Fitting a nanobody to endoribonuclease L-PSP

The nanobody covers one face of a helix on endoribonuclease L-PSP from Pseudomonadota, together with the loop leading into it and a pair of acidic residues on nearby strands. All structures and changes in binding described here are computed rather than measured.

Target sequence: MSQITRIGTTARWSDVVIHNGTLYVVEVPATLEADLQSQTREVLTSLTRLLEENGSGVDKIVMATIYLKEIGDIAAFNELWDAWLPAGTAPVRCCVQARLAHDDYKVEIQLTAAV

Starting nanobody: QVQLQESGGGLVQPGGSLRLSCAASGFTSDDGVDYWVRQAPEKGLEWVSTILVFANVTYYKDSVKGRFTVSRDNAKNTLYLQMNSLKPEDAAQYYCARAEKTDGYRTYRGQGTQVTVSS

Predicted complex (target, then binder):
Amino acid sequence: MSQITRIGTTARWSDVVIHNGTLYVVEVPATLEADLQSQTREVLTSLTRLLEENGSGVDKIVMATIYLKEIGDIAAFNELWDAWLPAGTAPVRCCVQARLAHDDYKVEIQLTAAV
Amino acid sequence: QVQLQESGGGLVQPGGSLRLSCAASGFTSDDGVDYWVRQAPEKGLEWVSTILVFANVTYYKDSVKGRFTVSRDNAKNTLYLQMNSLKPEDAAQYYCARAEKTDGYRTYRGQGTQVTVSS
Repeated sequence: MSQITRIGTTARWSDVVIHNGTLYVVEVPATLEADLQSQTREVLTSLTRLLEENGSGVDKIVMATIYLKEIGDIAAFNELWDAWLPAGTAPVRCCVQARLAHDDYKVEIQLTAAV
Repeated sequence: QVQLQESGGGLVQPGGSLRLSCAASGFTSDDGVDYWVRQAPEKGLEWVSTILVFANVTYYKDSVKGRFTVSRDNAKNTLYLQMNSLKPEDAAQYYCARAEKTDGYRTYRGQGTQVTVSS
């Protein structure tokens, strides 16, 4: 059995989990008053740090699930998302509308990445 | 506990400048999210600017971009908002805020400082 590494663990979640060379991370915005674009920039910047601090990188993302509060924001989200990815490295991706855990979250991103 | 204290508000004429300061103490991490919000009478809180110190990046609401500059002096634990070319629509109570990821995000906000732009 390979070891499970947990980082930033609380009673309810971990910030990052690593198992069998795979990194799992979910991130939400902190600036609740901000618009979709600002929340997305915040989340993507935080995800970059979490990936790189743990032996991964944006170019190593395998699967992404994006939850948008309003699906009508997908074009604005995609502009930031496409600019964030290195060329030729896009993961498998699902982007859906969802009611999120806080009414002011406009975006939540779940990633699986290779370590 | 985190404490945030704003200062630097006041009365200015349209086209004028102000520099807001926010002294912070009591937090245990340098990787939180620092930002400014404002509230005009009978309106909700409006996001103004964010700084992500760990990545050395800044973001602005479109209506203030090019006129406002957010910055942070990490040695002094002080957040700044330089406001240039002020307009009547910028008049508001300005709050600095900090969000820290502990057991979820926890947001701290100061008591605010008033910016008044006379017509």

Numbering runs sequentially along each chain, with no antibody scheme. On the target helix, binder D31 forms a salt bridge with target R49, while binder L52, F54 and Y59 cover the stretch from target R41 to R49. On the loop, binder Y35 meets target T31 and E33, and binder Y105 rests against target V28 and A30. Binder K101 pairs with the two acids, target D15 and E27. This starting design is the current lead, and each new design is built from and compared with the lead at that point.

The F54Y/A55G/D103E/Y105R variant's engagement with the target is predicted to fade sharply. In CDR2, F54 lies across target T45, S46 and R49, but tyrosine keeps only R49. In CDR3, arginine at 105 leaves target V28 and A30 for W13, and binder K101 loses its bridge to target D15. Positions 55 and 103 give up only glancing contacts. Disturbing both aromatic contacts is the likely cost, though their shares cannot be separated.

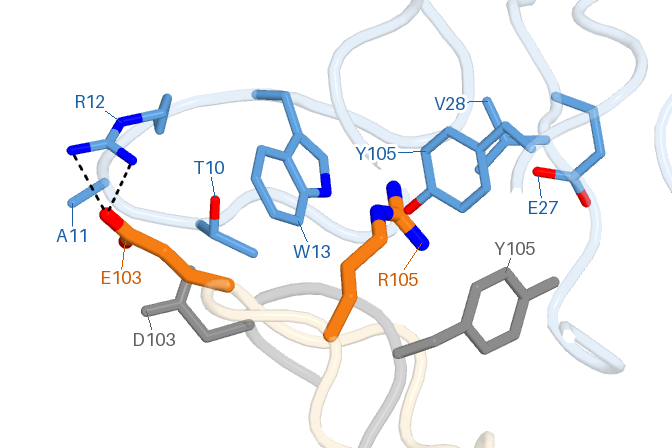
Y105R and D103E near target T10, W13 and V28, with old side chains gray, new ones orange and target residues blue. Each close-up shows one of several predicted models, with close polar atoms joined by dashes; a bond that most other predictions lack is treated as absent in the text.

If we introduce Y35N/A55Y/K101N/D103T, we expect much looser binding. The variant cannot be placed reliably, so we reason from the old contacts. Asparagine at 35 lacks the ring that covers target T31 and E33, and at 101 it lacks the charge that attracts target D15 and E27. Either loss could matter.

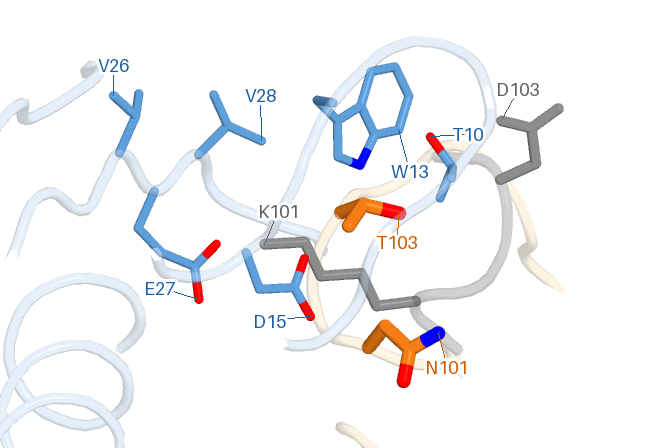
D103T and K101N, laid onto the earlier pose, near target T10, W13, D15 and E27.

If the binder undergoes D31Q/L52R, its complex is predicted to form far less readily. Again, no trustworthy arrangement emerges. Neutral glutamine cannot keep the salt bridge to target R49, and a long, charged arginine may fit poorly where leucine sits against target E42 and T45.

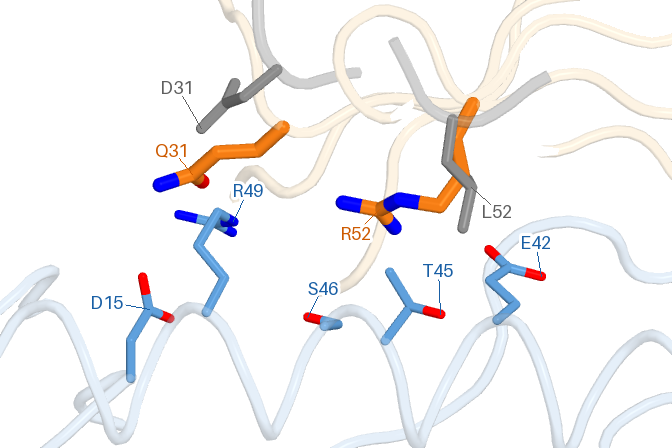
L52R and D31Q beside target E42, T45 and R49.

With K101R/Y105W applied, predicted binding is enhanced, and this design becomes the current lead. Arginine keeps the bridges to target D15 and E27 and adds a hydrogen bond to target S46. Tryptophan stays against target A30 and hydrogen-bonds to the backbone of target V28, although binder V33 loses contact with target E42. Arginine's broad guanidinium group can serve several partners, and tryptophan combines a large ring with an NH donor, so either substitution may contribute.

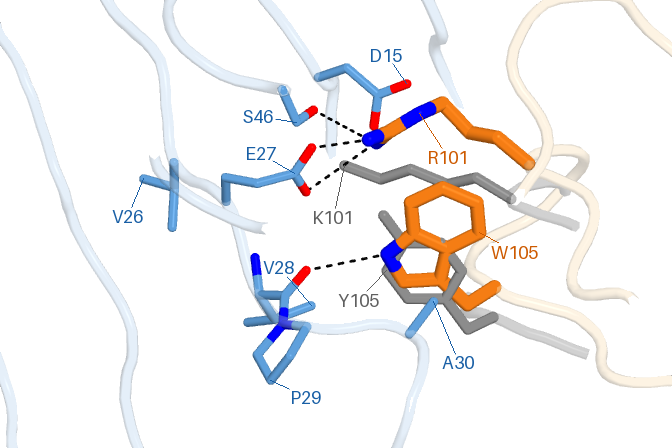
K101R and Y105W with target D15, E27, V28, A30 and S46.

The predicted outcome of Y35G/T107S is a loss of binding. Glycine removes the CDR1 side chain that touches target T31 and hydrogen-bonds to target E33, and binder R101 loses its bond to target S46. Position 107 only grazes target A30 with either residue, making the missing tyrosine the likelier cause.

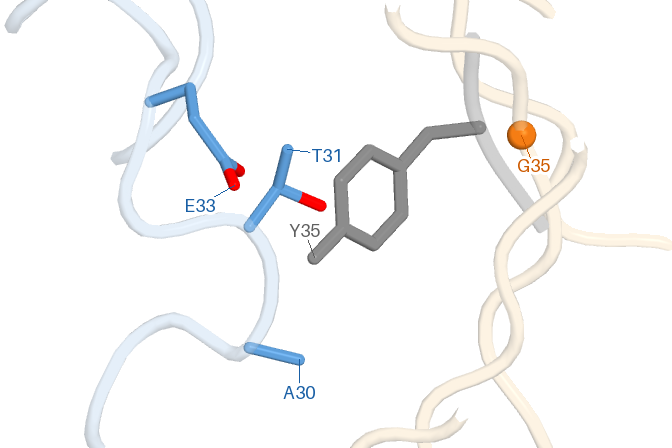
Y35G beside target A30, T31 and E33.

We try N56G/R101K, and modelled binding drops. Lysine holds only target E27, where arginine also reaches target D15 and S46. Position 56 makes no lasting contact before or after, which suggests that positive charge alone does not replace arginine at 101.

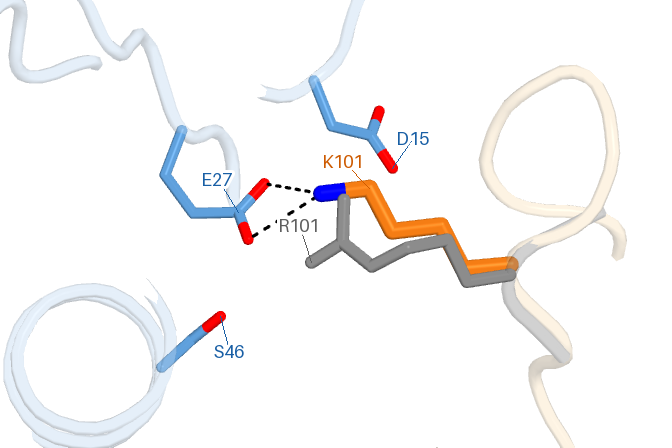
R101K with target D15, E27 and S46.

The Y35T/W105M variant's engagement is expected to fade greatly, and its position on the target is uncertain. Both substitutions remove rings from the target loop. Threonine is probably too short to reach target E33, and methionine has no side-chain donor for the backbone of target V28.

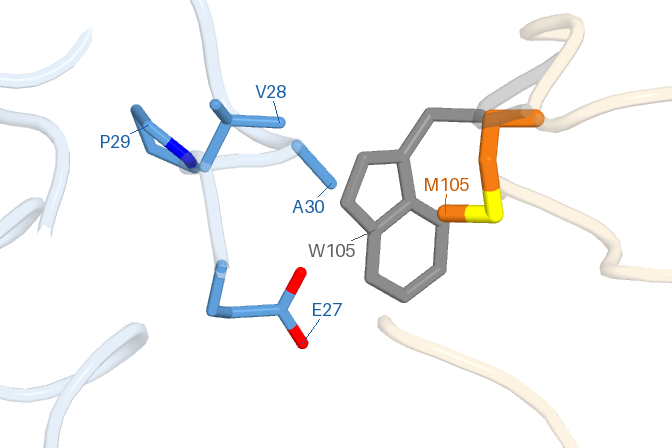
W105M, laid onto the earlier pose, near target V28, P29 and A30.

If we introduce D103E/W105Y, the prediction is looser binding. Tyrosine lies along target V28, P29 and A30 and hydrogen-bonds to target E27, but the backbone bond to V28 disappears, as does the bond from binder R101 to target S46. Glutamate at 103 only brushes target T10, which aspartate contacts more fully. The new tyrosine contacts apparently do not repay these losses.

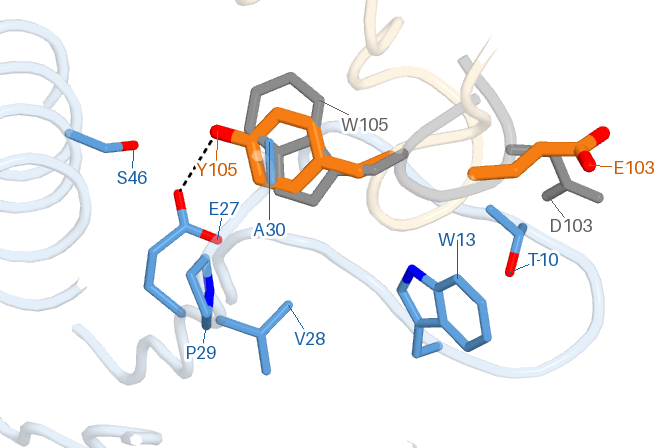
W105Y and D103E near target T10, W13, E27 and V28.

If the binder undergoes D31Y/N56G/V57S/D103E, its complex is expected to form more readily, and all four substitutions pass into the current lead. Y31 hydrogen-bonds to target S46 and lies against target R49 and L50, while binder D30 takes over the salt bridge to R49. CDR1 thus gains packing and keeps its charge pair, which plausibly outweighs the lost hydrogen bonds from binder Y59 and R101 to target T45 and S46. Binder E103 stays on target T10, and G56 and S57 make no stable contact, but no substitution is tested alone.

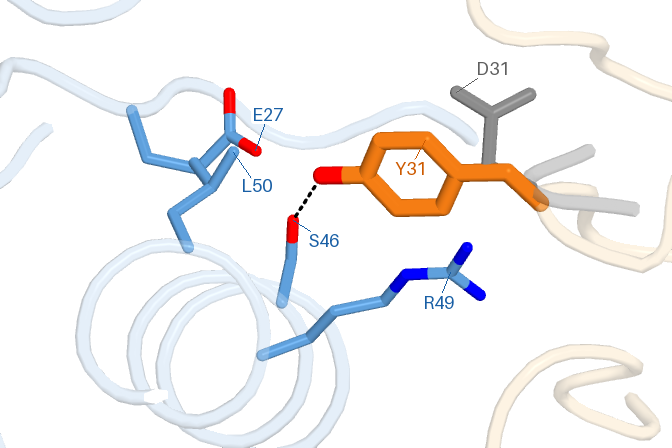
D31Y beside target S46, R49 and L50.

With Y35H/A55V/R101A/W105F applied, computed binding is greatly reduced. The binder shifts, with H35 bonding to target T31 and E42, and F105 meeting target E27, A30, E42 and S46. However, alanine at 101 cannot bridge target D15 and E27, phenylalanine cannot bond to the target V28 backbone, and binder D30 parts from target R49. The fresh contacts seem a poor exchange for these polar pairings.

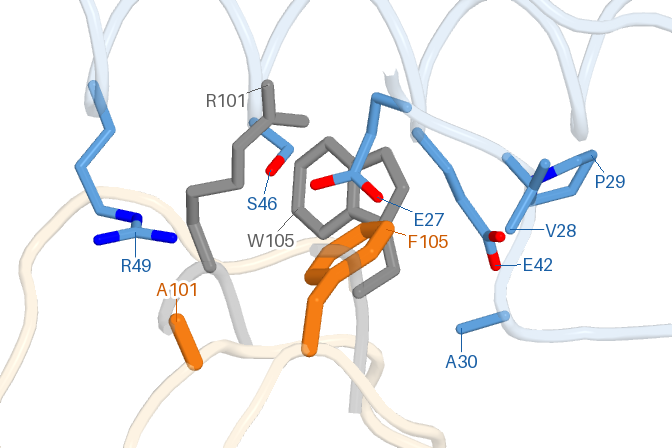
W105F and R101A near target E27, A30, E42 and R49, with the old binder laid onto the new pose.

The expected outcome of T50Y/F54T is a large loss of binding, with no dependable structure to inspect. Binder T50 only skims target T31, S38 and E42, and there may be no room for tyrosine. Threonine at 54, meanwhile, removes the ring spanning target T45, S46 and R49.

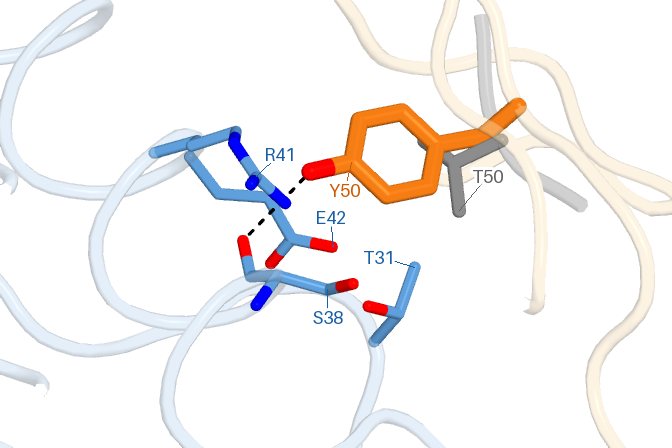
T50Y among target T31, S38, R41 and E42.

We try D30N/W105R, and modelled binding drops steeply. Asparagine gives up the bridge to target R49. Arginine still touches target V28 but loses the backbone bond and the contact with target A30. At target T45, binder Y59 regains a hydrogen bond while binder F54 slips away. As in the first design, a flexible cation looks a poor replacement for a ring at 105.

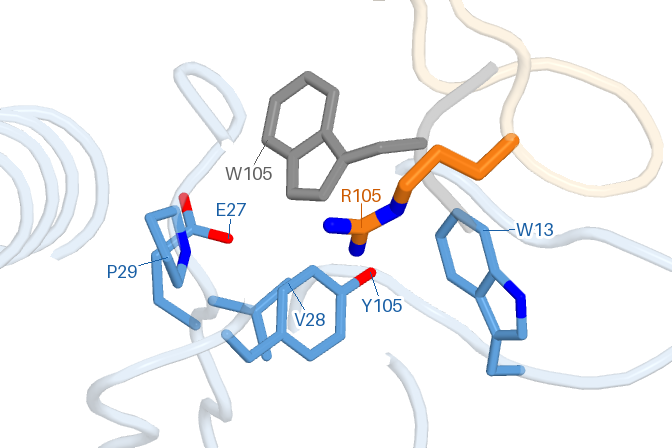
W105R near target W13, E27 and V28, with the old binder laid onto the new pose.

The D30N/Y31D variant's predicted engagement remains about steady, and the current lead stands. Binder N30 releases target R49 and the tyrosine contacts vanish, but D31 resumes the salt bridge. This suggests that an acid at either position can serve R49, and cautions against crediting the earlier gain to Y31 alone.

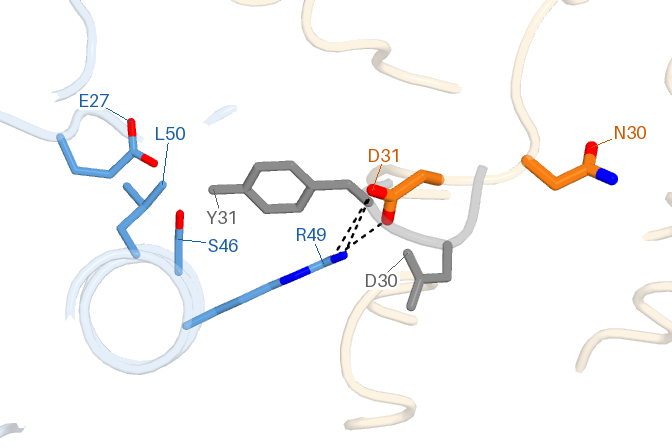
Y31D and D30N beside target S46, R49 and L50.

If we introduce Y31D/A55S/R101K/G104I, we expect far looser binding. Binder D31 takes target R49 from binder D30, so the tyrosine contacts go with no extra bridge in return. Lysine at 101 again holds just one acid, this time target D15. New contacts, including binder I104 against target W13, evidently do not compensate, and replacing glycine may also strain CDR3.

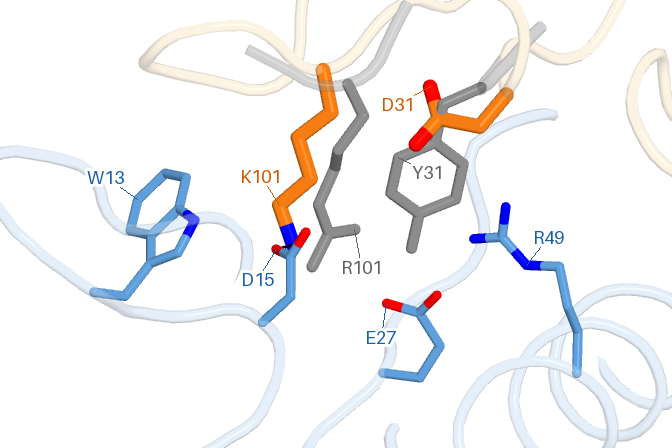
R101K and Y31D near target D15, E27 and R49, with the old binder laid onto the new pose.

If the binder undergoes G32A/T102N, its complex is predicted to form more readily, making this the current lead. Neither position has a persistent target contact before or after, so the contacts do not explain the gain. An effect on the shapes of CDR1 and CDR3 is possible.

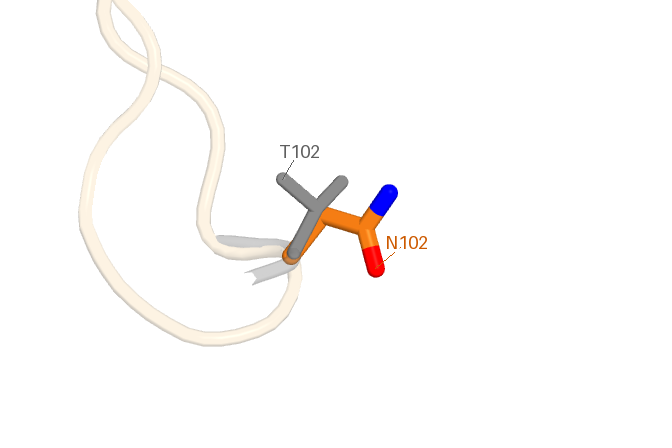
T102N, with no target residue close enough to be drawn.

With Y31H/Y59W/A99Y/E103D applied, predicted binding is strongly reduced. Histidine trades the hydrogen bond to target S46 for one to target E53, and binder D30 goes from a salt bridge to a backbone hydrogen bond with target R49. Binder D103 leaves target T10, while position 99 stays on target A30. Binder W59 spreads from target R41 onto E42 and T45, just where binder L52 and F54 lose contacts, so the larger ring may displace its neighbours.

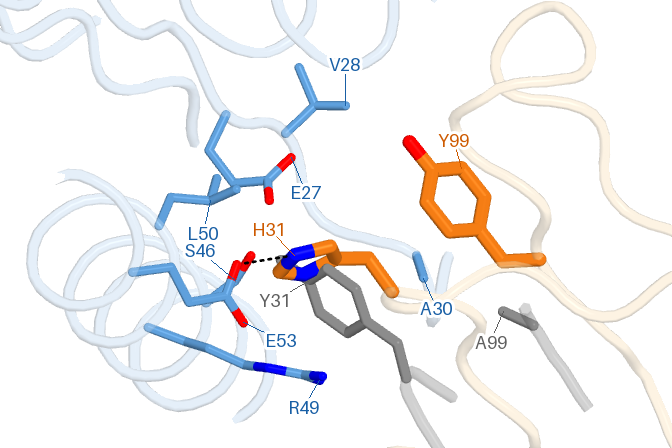
Y31H and A99Y near target A30, S46, R49 and E53.

The computed outcome of Y35R/L52V is a severe loss of binding. The variant has no reliable placement. Arginine replaces the ring resting on target T31, and the shorter valine may fail to reach target E42 and T45 as leucine does. Having target E33 nearby is apparently no guarantee that a positive charge at 35 will help.

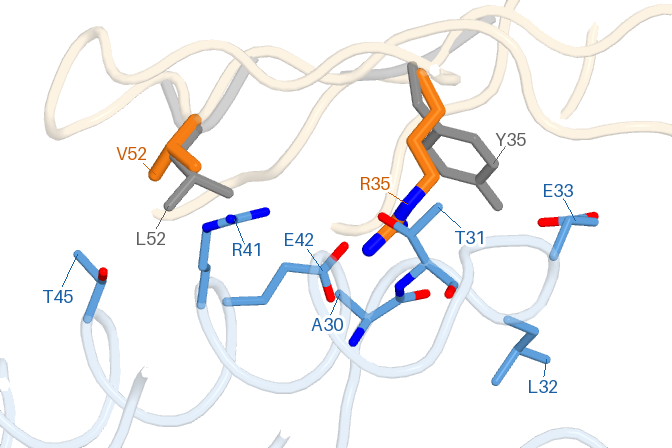
Y35R and L52V, laid onto the earlier pose, near target T31, E33, E42 and T45.

We try Y31D/W105Y, and modelled binding falls a long way. Binder D31 again takes over the bridge to target R49, giving up target S46 and L50. Tyrosine at 105 again bonds to target E27 in place of the V28 backbone, and binder A99 and E103 lose target A30 and T10, respectively. Contacts gained at target T31 and E42 seem insufficient to offset this.

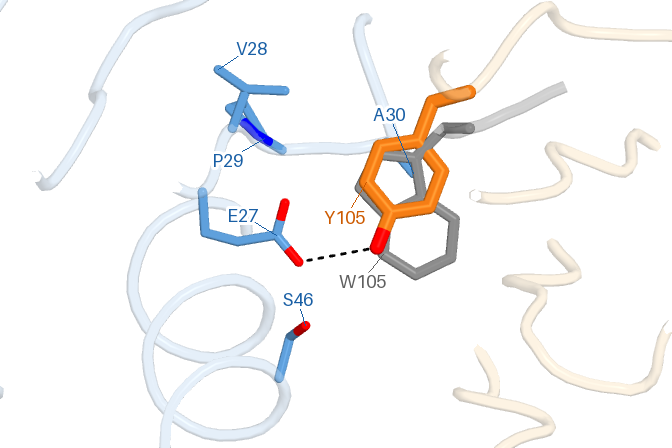
W105Y beside target E27, V28, P29 and A30.

The best design overall carries D31Y/G32A/N56G/V57S/K101R/T102N/D103E/Y105W. It is predicted to bind far better than the start, and its interface is modelled with confidence.

Final nanobody: QVQLQESGGGLVQPGGSLRLSCAASGFTSDYAVDYWVRQAPEKGLEWVSTILVFAGSTYYKDSVKGRFTVSRDNAKNTLYLQMNSLKPEDAAQYYCARAERNEGWRTYRGQGTQVTVSS

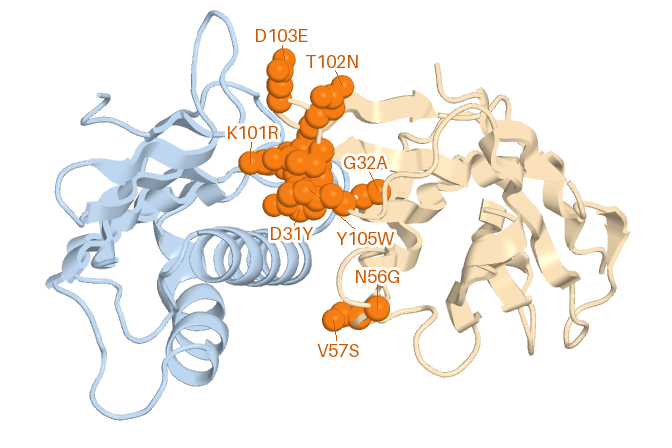
The final complex, with the target pale blue, the binder pale orange and side chains that differ from the start as orange spheres.

Against this target, the predictions favor arginine at binder position 101, spanning target D15 and E27, and tryptophan at 105, covering target V28 and A30 while bonding to the V28 backbone. They favor an acid at 30 or 31 for target R49, with D30 leaving Y31 free to meet target S46 and L50. Binder L52, F54 and Y59 supply hydrophobic and aromatic cover for the helix, Y35 rests on target T31, and framework V37 and W47 sit against target E33. Binder A32 and N102 are favored as a pair, without a contact to explain why.

Because substitutions always come in groups, the warnings are inferences too. The predictions discourage replacing Y35, R101 or W105, even with similar residues, altering L52 or F54, and adding bulk at 50 or 59. They favor new contacts where the established aromatic packing and charge pairs survive.